The target is a TlpA family protein disulfide reductase from Acidobacteriota. Its site, formed mostly by loops and helices, combines an accessible tryptophan, several acidic side chains and a largely hydrophobic patch.

Target sequence: MHHQEGEESLVRYLALATAVVLAACSSSGPRLIPLDAAGYSKLIADHKGQILLVDFWATWCEPCLKELPELARLQKRLPGRFKLLAISADEPEQEGEAVKVLLKSGLTPPFFIKRPGEDDAFIRTVDPVWSGALPAVFLYDRQGRRLRSFIGETQTSVIEAALAELR

Starting nanobody (VHH) binder: QVQLQESGGGLVQPGGSLRLSCAASGFVSSIAIERWYRQAPGEEREFVAFIINYEGKTNYADSVKGRFTISRDNGKNTLYLQMNSLKPEDTAVYFCVARQNFVGRSWGQGTQVTVSS

Co-folded model of the target and the binder:
């Protein structure tokens, strides 16, 4: 009786743990992390030591949808050279579609979205001369300094060349 | 800068229909997405419908699906909301909104829709 109970309890525990892990991974899925200006500044600071490409996009931005998979492929081809962070301009009712686009493009979490409101403060924190035009990619060095801005449709080869100059 | 002007609101009986228009003027060369929102007295603004202009994809709040249709006439730069089977719960000020960039939204002044018997 003690031997049987111990073995069944351990087996049920392992099965439950496995089911919980699988259910958690499949049931919740990735979500977009909301960012305000302070959150953006913290995001950049938390990635010091890495070269960053920060991509601003939206599900309604056709050239953004063409660029995202190209940047994801570049990151995969150059492992460890930079980190790609994607920040969506979408409204909350579009969050599910935004997640689907990001996953289909080959990006992996974490994913981000601008929190509604305080647009001027957010722009000043990212780049005070940026009009908010999309697509937009910002390149940060390992010290968190913004080195380059790529506003509008930009060939991935131009961005890759800029990354190569950092080494 | 885009300017938006709604029209077509009014008083209608339950079960009736209205068509709202939102005319865009000024600089409009890159409007990418347009929305209808509504706000009832004492409530927060709520989403009604959107249309993504380059592909015509639409979406609706659950409360209006099957009754409301969003559409756009690109030649006239005009957004529409066809509202059928109206209910007293649809009573609100309706606003159109346009997005072109990462930040910034262009809002209309709103048009009143009142559904009462």
């Amino acid at each position: 009786m003690h031997h049987q109970e111990g073995e069944e309890s351990l087996v049920r525990y392992l099965a439950l743990a496995t089911a919980v892990v699988l259910a958690a991974c499949s049931s919740s899925g990735p979500r977009l992390i909301p960012l305000d200006a302070a959150g953006y500044s913290k995001l950049i600071a938390d990635h010091k030591g890495q070269i960053l490409l920060v991509d601003f996009w939206a599900t309604w931005c056709e050239p953004c949808l063409k660029e995202l998979p190209e940047l994801a492929r570049l990151q995969k081809r150059l492992p460890g050279r930079f980190k790609l962070l994607a920040i969506s301009a979408d409204e909350p009712e579009q969050e599910g579609e935004a997640v689907k686009v990001l996953l289909k493009s080959g990006l992996t979490p974490p994913f981000f979205i601008k929190r509604p409101g305080e647009d001027d403060a957010f722009i000043r924190t990212v780049d005070p001369v940026w009009s908010g035009a999309l697509p937009a990619v910002f390149l940060y060095d390992r010290q968190g300094r913004r080195l380059r801005s790529f506003i509008g449709e930009t060939q991935t080869s131009v961005i890759e060349a800029a990354l190569a100059e950092l080494r | 800068q885009v300017q938006l002007q709604e029209s077509g609101g009014g008083l209608v009986q339950p079960g009736g229909s209205l068509r709202l228009s939102c005319a865009a003027s000024g600089f409009v060369s890159s409007i990418a997405i347009e929305r209808w929102y509504r706000q009832a007295p004492g409530e927060e603004r709520e989403f009604v419908a959107f249309i993504i202009n380059y592909e015509g994809k639409t979406n609706y709040a659950d409360s209006v699906k099957g009754r409301f249709t969003i559409s756009r006439d690109n030649g006239k730069n005009t957004l529409y909301l066809q509202m059928n089977s109206l209910k007293p719960e649809d009573t609100a000020v309706y606003f159109c909104v346009a997005r072109q960039n990462f930040v910034g939204r262009s809002w209309g002044q709103g048009t009143q829709v009142t559904v009462s018997s």

Residues are numbered sequentially along each chain, not by an antibody scheme. All structures and outcomes here were computed, so they are plausible predictions that no measurement has verified.

## Design 1

With A32I, F102V and R105Y, the binder ranked far lower than the start, which remained the current lead. Its CDR3 had placed Phe102 in the target's hydrophobic patch and paired Arg105 with target Glu91. Losing that salt bridge may have hurt, but the variant had no reliable pose to inspect.

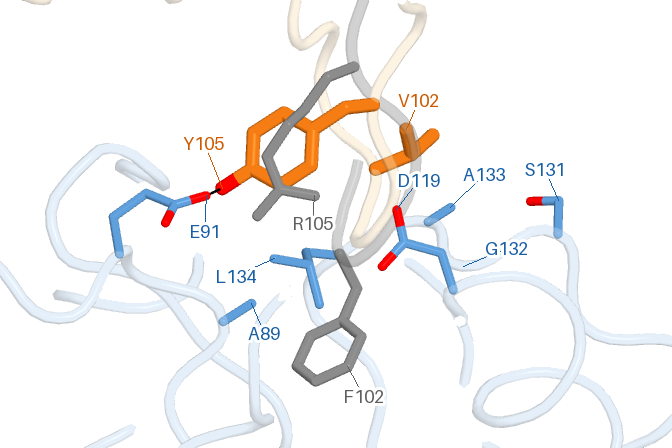
F102V and R105Y near target Glu91 and Leu134, with old side chains gray, new ones orange and target residues blue. Each close-up shows one of several predicted models, with close polar atoms joined by dashes; some don't hold up in repeat predictions, and the text doesn't count them.

## Design 2

R99Q alone strengthened the modelled interaction and was carried forward. In CDR3, Arg99 had formed a salt bridge with target Glu91 and a hydrogen bond to the backbone of target Ala89. Gln99 gave up both, keeping only the packing against target Trp60. The contacts did not explain the gain.

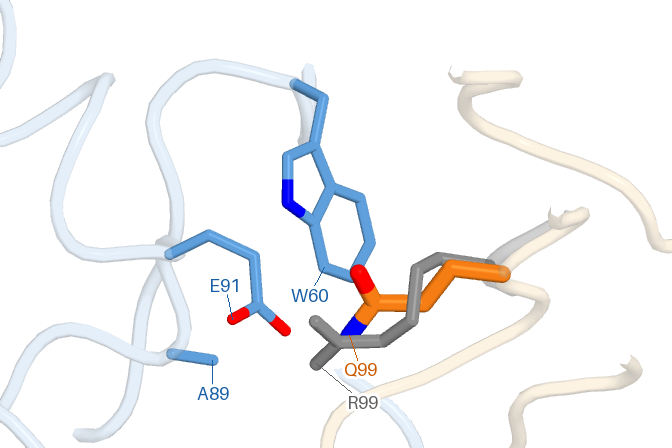
R99Q beside target Trp60, Ala89 and Glu91.

## Design 3

F102I underperformed the current lead in silico and was dropped. Binder Ile102 kept the backbone hydrogen bond to target Gly132 and reached Ile123, but lost the ring's contacts with target Phe56 and Phe122. Neighbouring binder Asn101 also lost its hydrogen bond to the backbone of target Ser131.

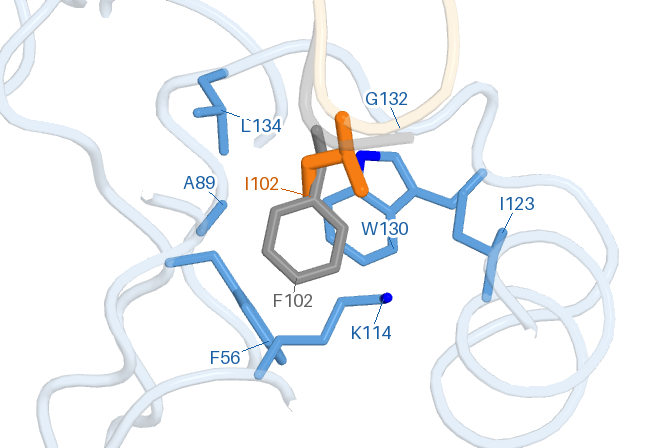
F102I among target Phe56, Ile123, Trp130 and Gly132.

## Design 4

R35E with Y54L ranked far lower and was discarded. No dependable pose emerged. In CDR1, Arg35 had engaged target Glu91, Glu93 and Gln94, so a glutamate there probably met repulsion. In CDR2, leucine also removed a ring that had rested on target Trp60 and Glu62.

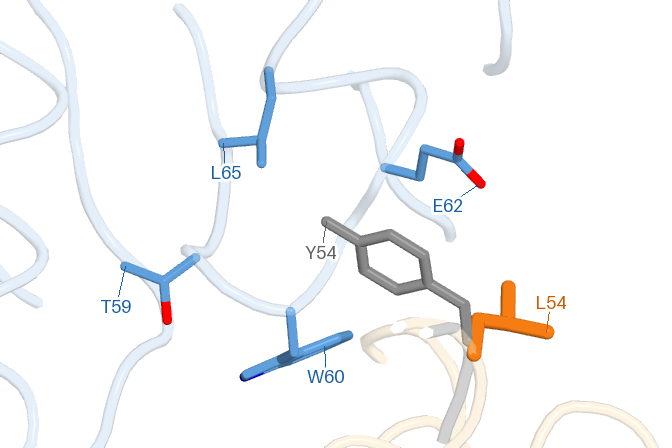
Y54L, laid onto the earlier pose, near target Trp60, Glu62 and Leu65.

## Design 5

I52W and Q99M made the modelled interaction much weaker, and neither was kept. Binder Ile52, in CDR2, and Gln99 had both leaned on target Trp60. A bulky tryptophan may have crowded that spot, though the variant could not be placed with confidence.

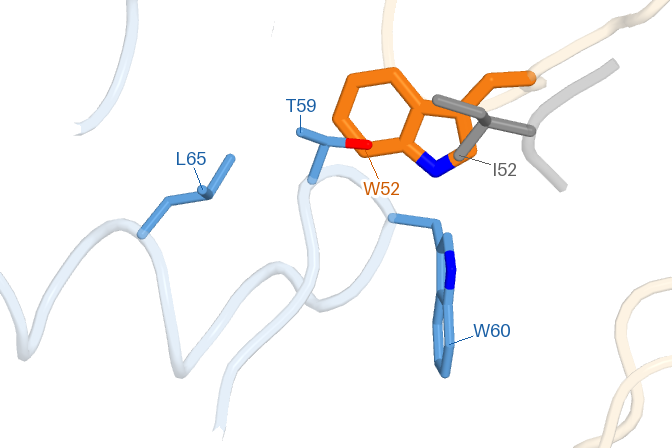
I52W, overlaid on the earlier pose, beside target Thr59, Trp60 and Leu65.

## Design 6

Y54F, Q100M and F102V together ranked higher and became the current lead. Binder Phe54, lacking tyrosine's hydroxyl, kept target Trp60 and Glu62 and added hydrophobic Leu65. Met100 in CDR3 only grazed Trp60, as glutamine had.

Binder Val102 touched the same target residues as Ile102 in design 3, so those contacts could not explain the opposite outcomes. No edit could take sole credit, but F102V, also present in design 1, was evidently tolerable in this company.

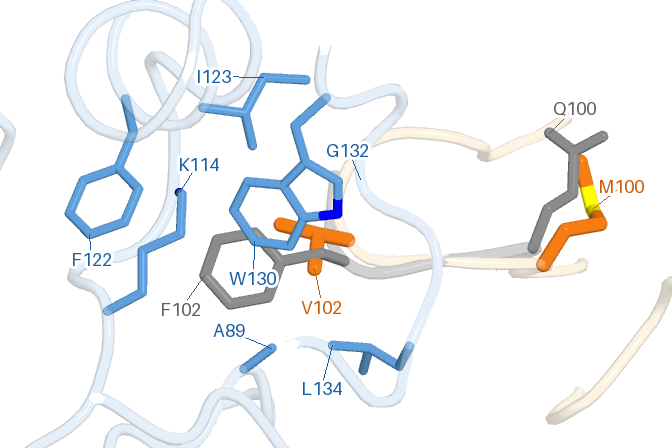
F102V and Q100M, with target Phe122, Ile123, Trp130 and Gly132.

## Design 7

The design with A32K and K57L outperformed the current lead in silico and replaced it. In CDR1, Lys32 lay against target Trp60, as alanine had. In CDR2, Leu57 traded a salt bridge with target Glu97 for packing against it. Exposed salt bridges often contribute little because water competes for both charges, which may have made this trade affordable.

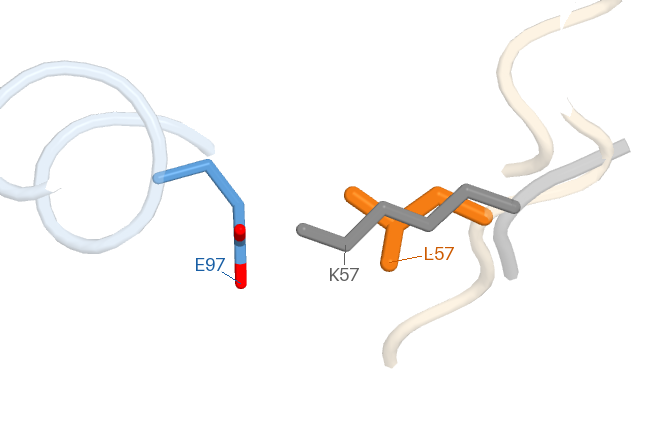
K57L beside target Glu97.

## Design 8

N101G plus V102L greatly weakened the modelled interaction and was set aside. Binder Gly101 lost asparagine's packing against target Gly132. Binder Leu102 reached target Lys114 and Asp119 but lost Leu134 and the backbone hydrogen bond to Gly132. A flexible glycine, a longer side chain or both may have shifted CDR3.

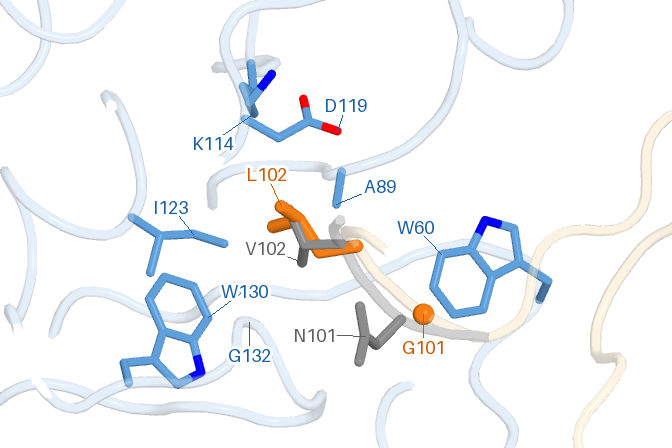
V102L and N101G near target Trp60, Asp119 and Gly132.

## Design 9

I33R, R35Y and N59Y ranked far lower, leaving the current lead in place. The edits put a long, charged side chain where CDR1's Ile33 had met target Trp60, removed binder Arg35's salt bridge to target Glu93, and enlarged CDR2's Asn59. Without a trustworthy pose, the cause stayed unclear.

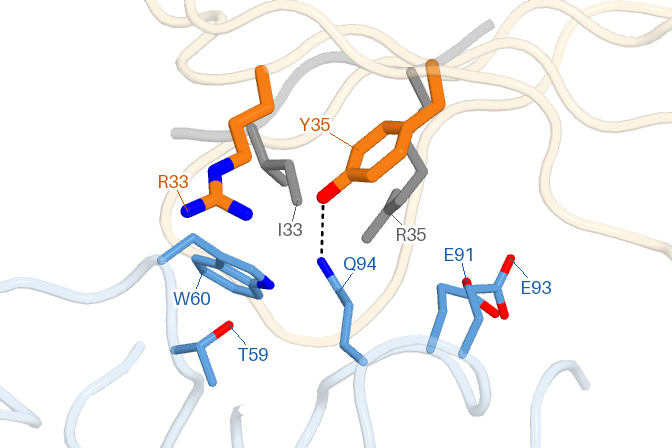
R35Y and I33R near target Trp60, Glu91 and Glu93.

## Design 10

The modelled interaction grew stronger with F50L and E55N, and both CDR2 edits were kept. Leu50 still contacted target Glu93 and Gln94, while Asn55 had no lasting partner. Binder Asn59 gained hydrogen bonds to Gln94 and the Glu93 backbone, although binder Arg35 and Tyr37 lost theirs to Gln94 and Glu93, respectively. The smaller leucine may have let CDR2 settle differently, and shedding a negative charge may have suited this acidic surface.

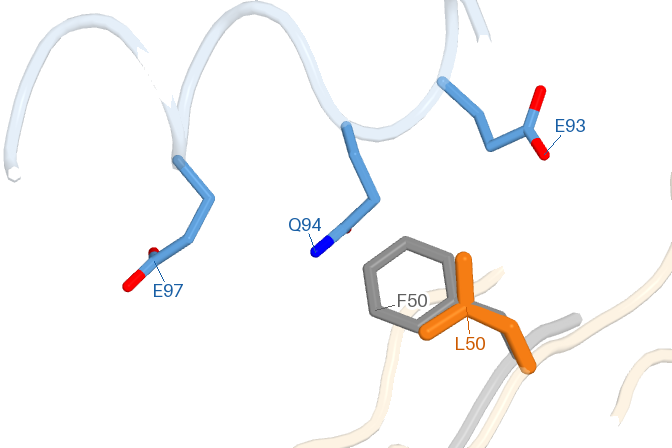
F50L beside target Glu93, Gln94 and Glu97.

## Design 11

R35Y with R105K ranked about level with the current lead and was not adopted. Binder Lys105 preserved arginine's salt bridges to target Glu91 and Asp119. Binder Tyr35 lost the bridge to target Glu93 and rested against Glu91 instead, suggesting that a positive charge at 35 was dispensable.

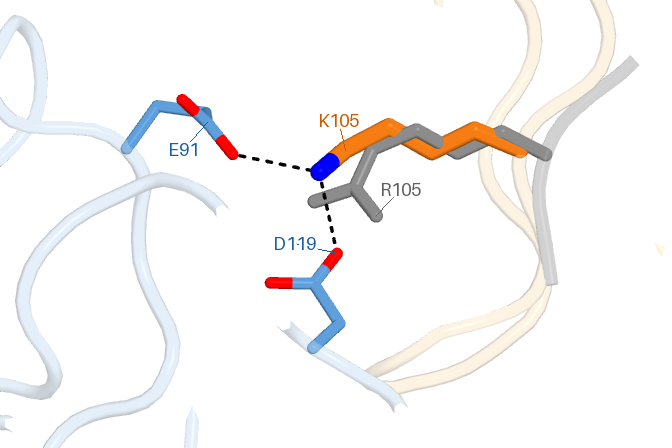
R105K with target Glu91 and Asp119.

## Design 12

R35H, I52D and N59Y underperformed heavily in silico and were dropped. Binder Asp52 largely lost isoleucine's packing against target Thr59 and Trp60, plausibly because a small, charged group suited that surface poorly. Binder Tyr59 replaced hydrogen bonds to target Glu93 and Gln94 with packing, while binder His35 hydrogen-bonded to Glu91 instead of pairing with Glu93.

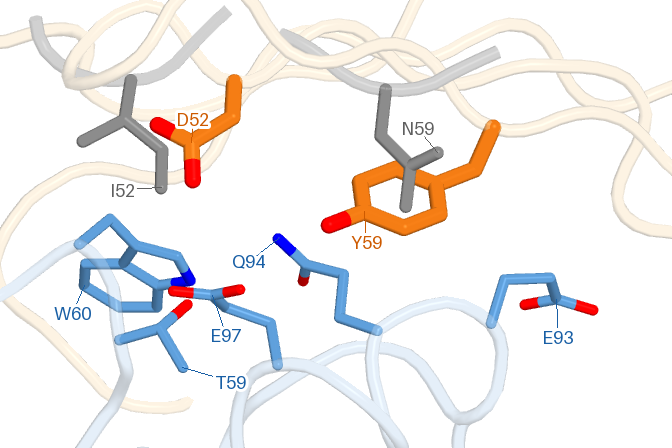
I52D and N59Y near target Thr59, Trp60, Glu93 and Gln94.

## Design 13

Combining L50I, L57E and R105I left the modelled interaction far weaker, so the current lead stood. Binder Ile50 lost target Glu93, binder Glu57 brought a like charge close to target Glu97, and binder Ile105 could form no salt bridges with target Glu91 or Asp119. Poorer charge matching was a likely cause.

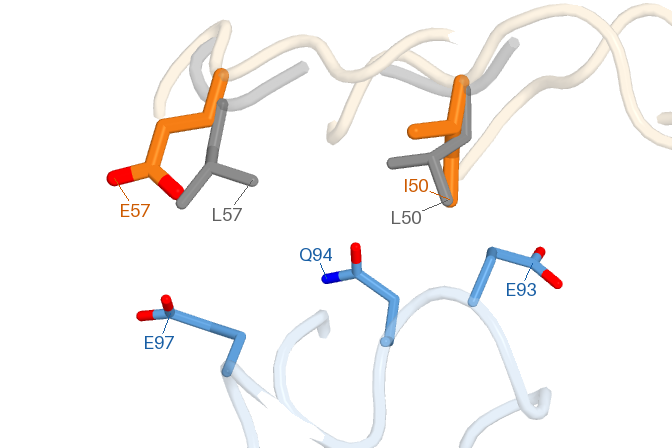
L50I and L57E beside target Glu93, Gln94 and Glu97.

## Design 14

L57P and N59R ranked far lower and were not retained. Binder Pro57 lost steady contact with target Glu97, and binder Arg59 kept the hydrogen bond to the Glu93 backbone but not to Gln94. Binder Leu50, Ile52 and Phe54 also lost some packing, hinting that proline's constrained backbone or arginine's bulk disturbed CDR2.

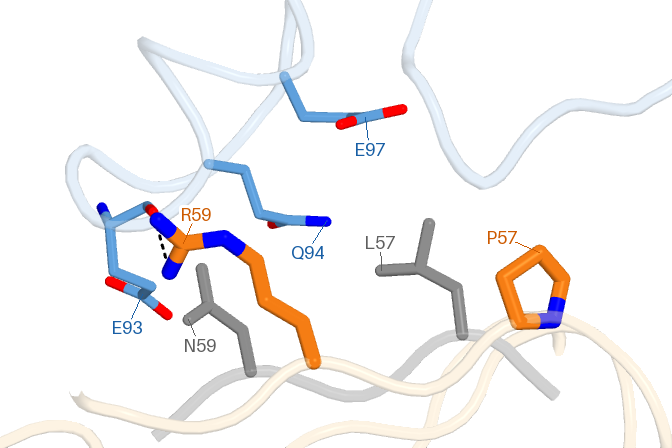
N59R and L57P near target Glu93, Gln94 and Glu97.

## Design 15

F54R, Q99E and V103P sharply underperformed in silico and were rejected. No convincing pose was found. Binder Phe54 and Gln99, both neighbours of target Trp60, became charged, and proline replaced a CDR3 valine that had touched target Asp119 and Ile123. Any of these could have been responsible.

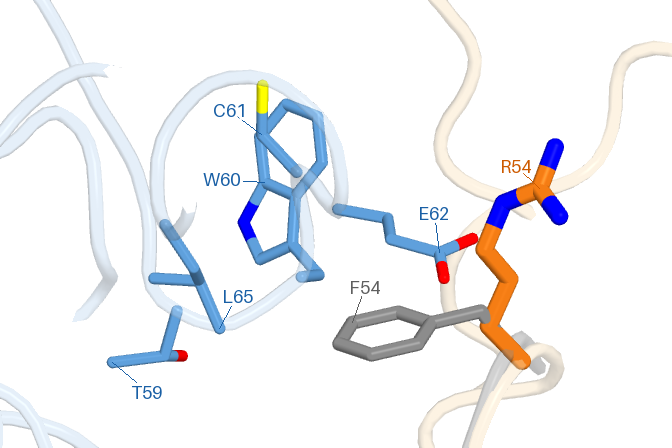
F54R, laid onto the earlier pose, near target Trp60, Glu62 and Leu65.

## The best design and its lessons

Design 10 was the overall best and ranked far higher than the start, with a confidently predicted interface. It carried A32K, F50L, Y54F, E55N, K57L, R99Q, Q100M and F102V.

Final sequence: QVQLQESGGGLVQPGGSLRLSCAASGFVSSIKIERWYRQAPGEEREFVALIINFNGLTNYADSVKGRFTISRDNGKNTLYLQMNSLKPEDTAVYFCVAQMNVVGRSWGQGTQVTVSS

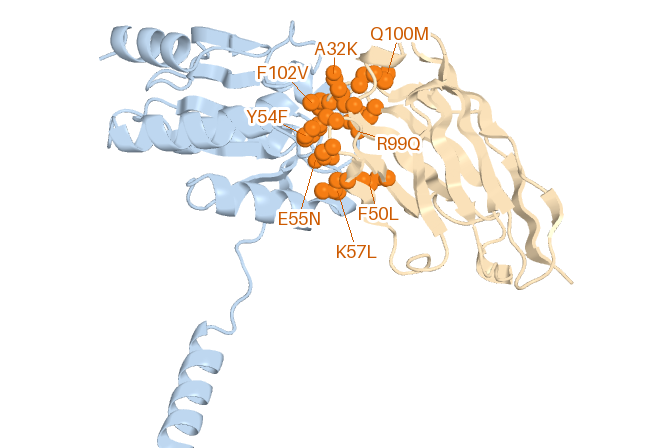
The final complex, with the target pale blue, the binder pale orange and side chains that differ from the start as orange spheres.

Around target Trp60, the predictions favored mostly uncharged packing from binder Ile33, Ile52, Phe54 and Gln99, with Lys32 alongside. At the hydrophobic patch, they favored nonpolar side chains at binder 102 and 103, with the backbone of 102 bonded to target Gly132. Phenylalanine and valine both served at 102, whereas designs with isoleucine or leucine ranked lower.

Along the acidic surface, the predictions favored arginine or lysine at binder 105, facing target Glu91 and Asp119, and accepted arginine or tyrosine at 35. Not every acid needed an opposite charge: binder Leu50 and Leu57 supplied packing, and Asn59 supplied hydrogen bonds.

The predictions argued against acids at binder 35, 52, 57 or 99, bulky replacements at 33, 52 or 59, proline at 57 or 103, and losing the charge at 105. Each of these appeared only alongside other edits, so each is a likely liability rather than an isolated one.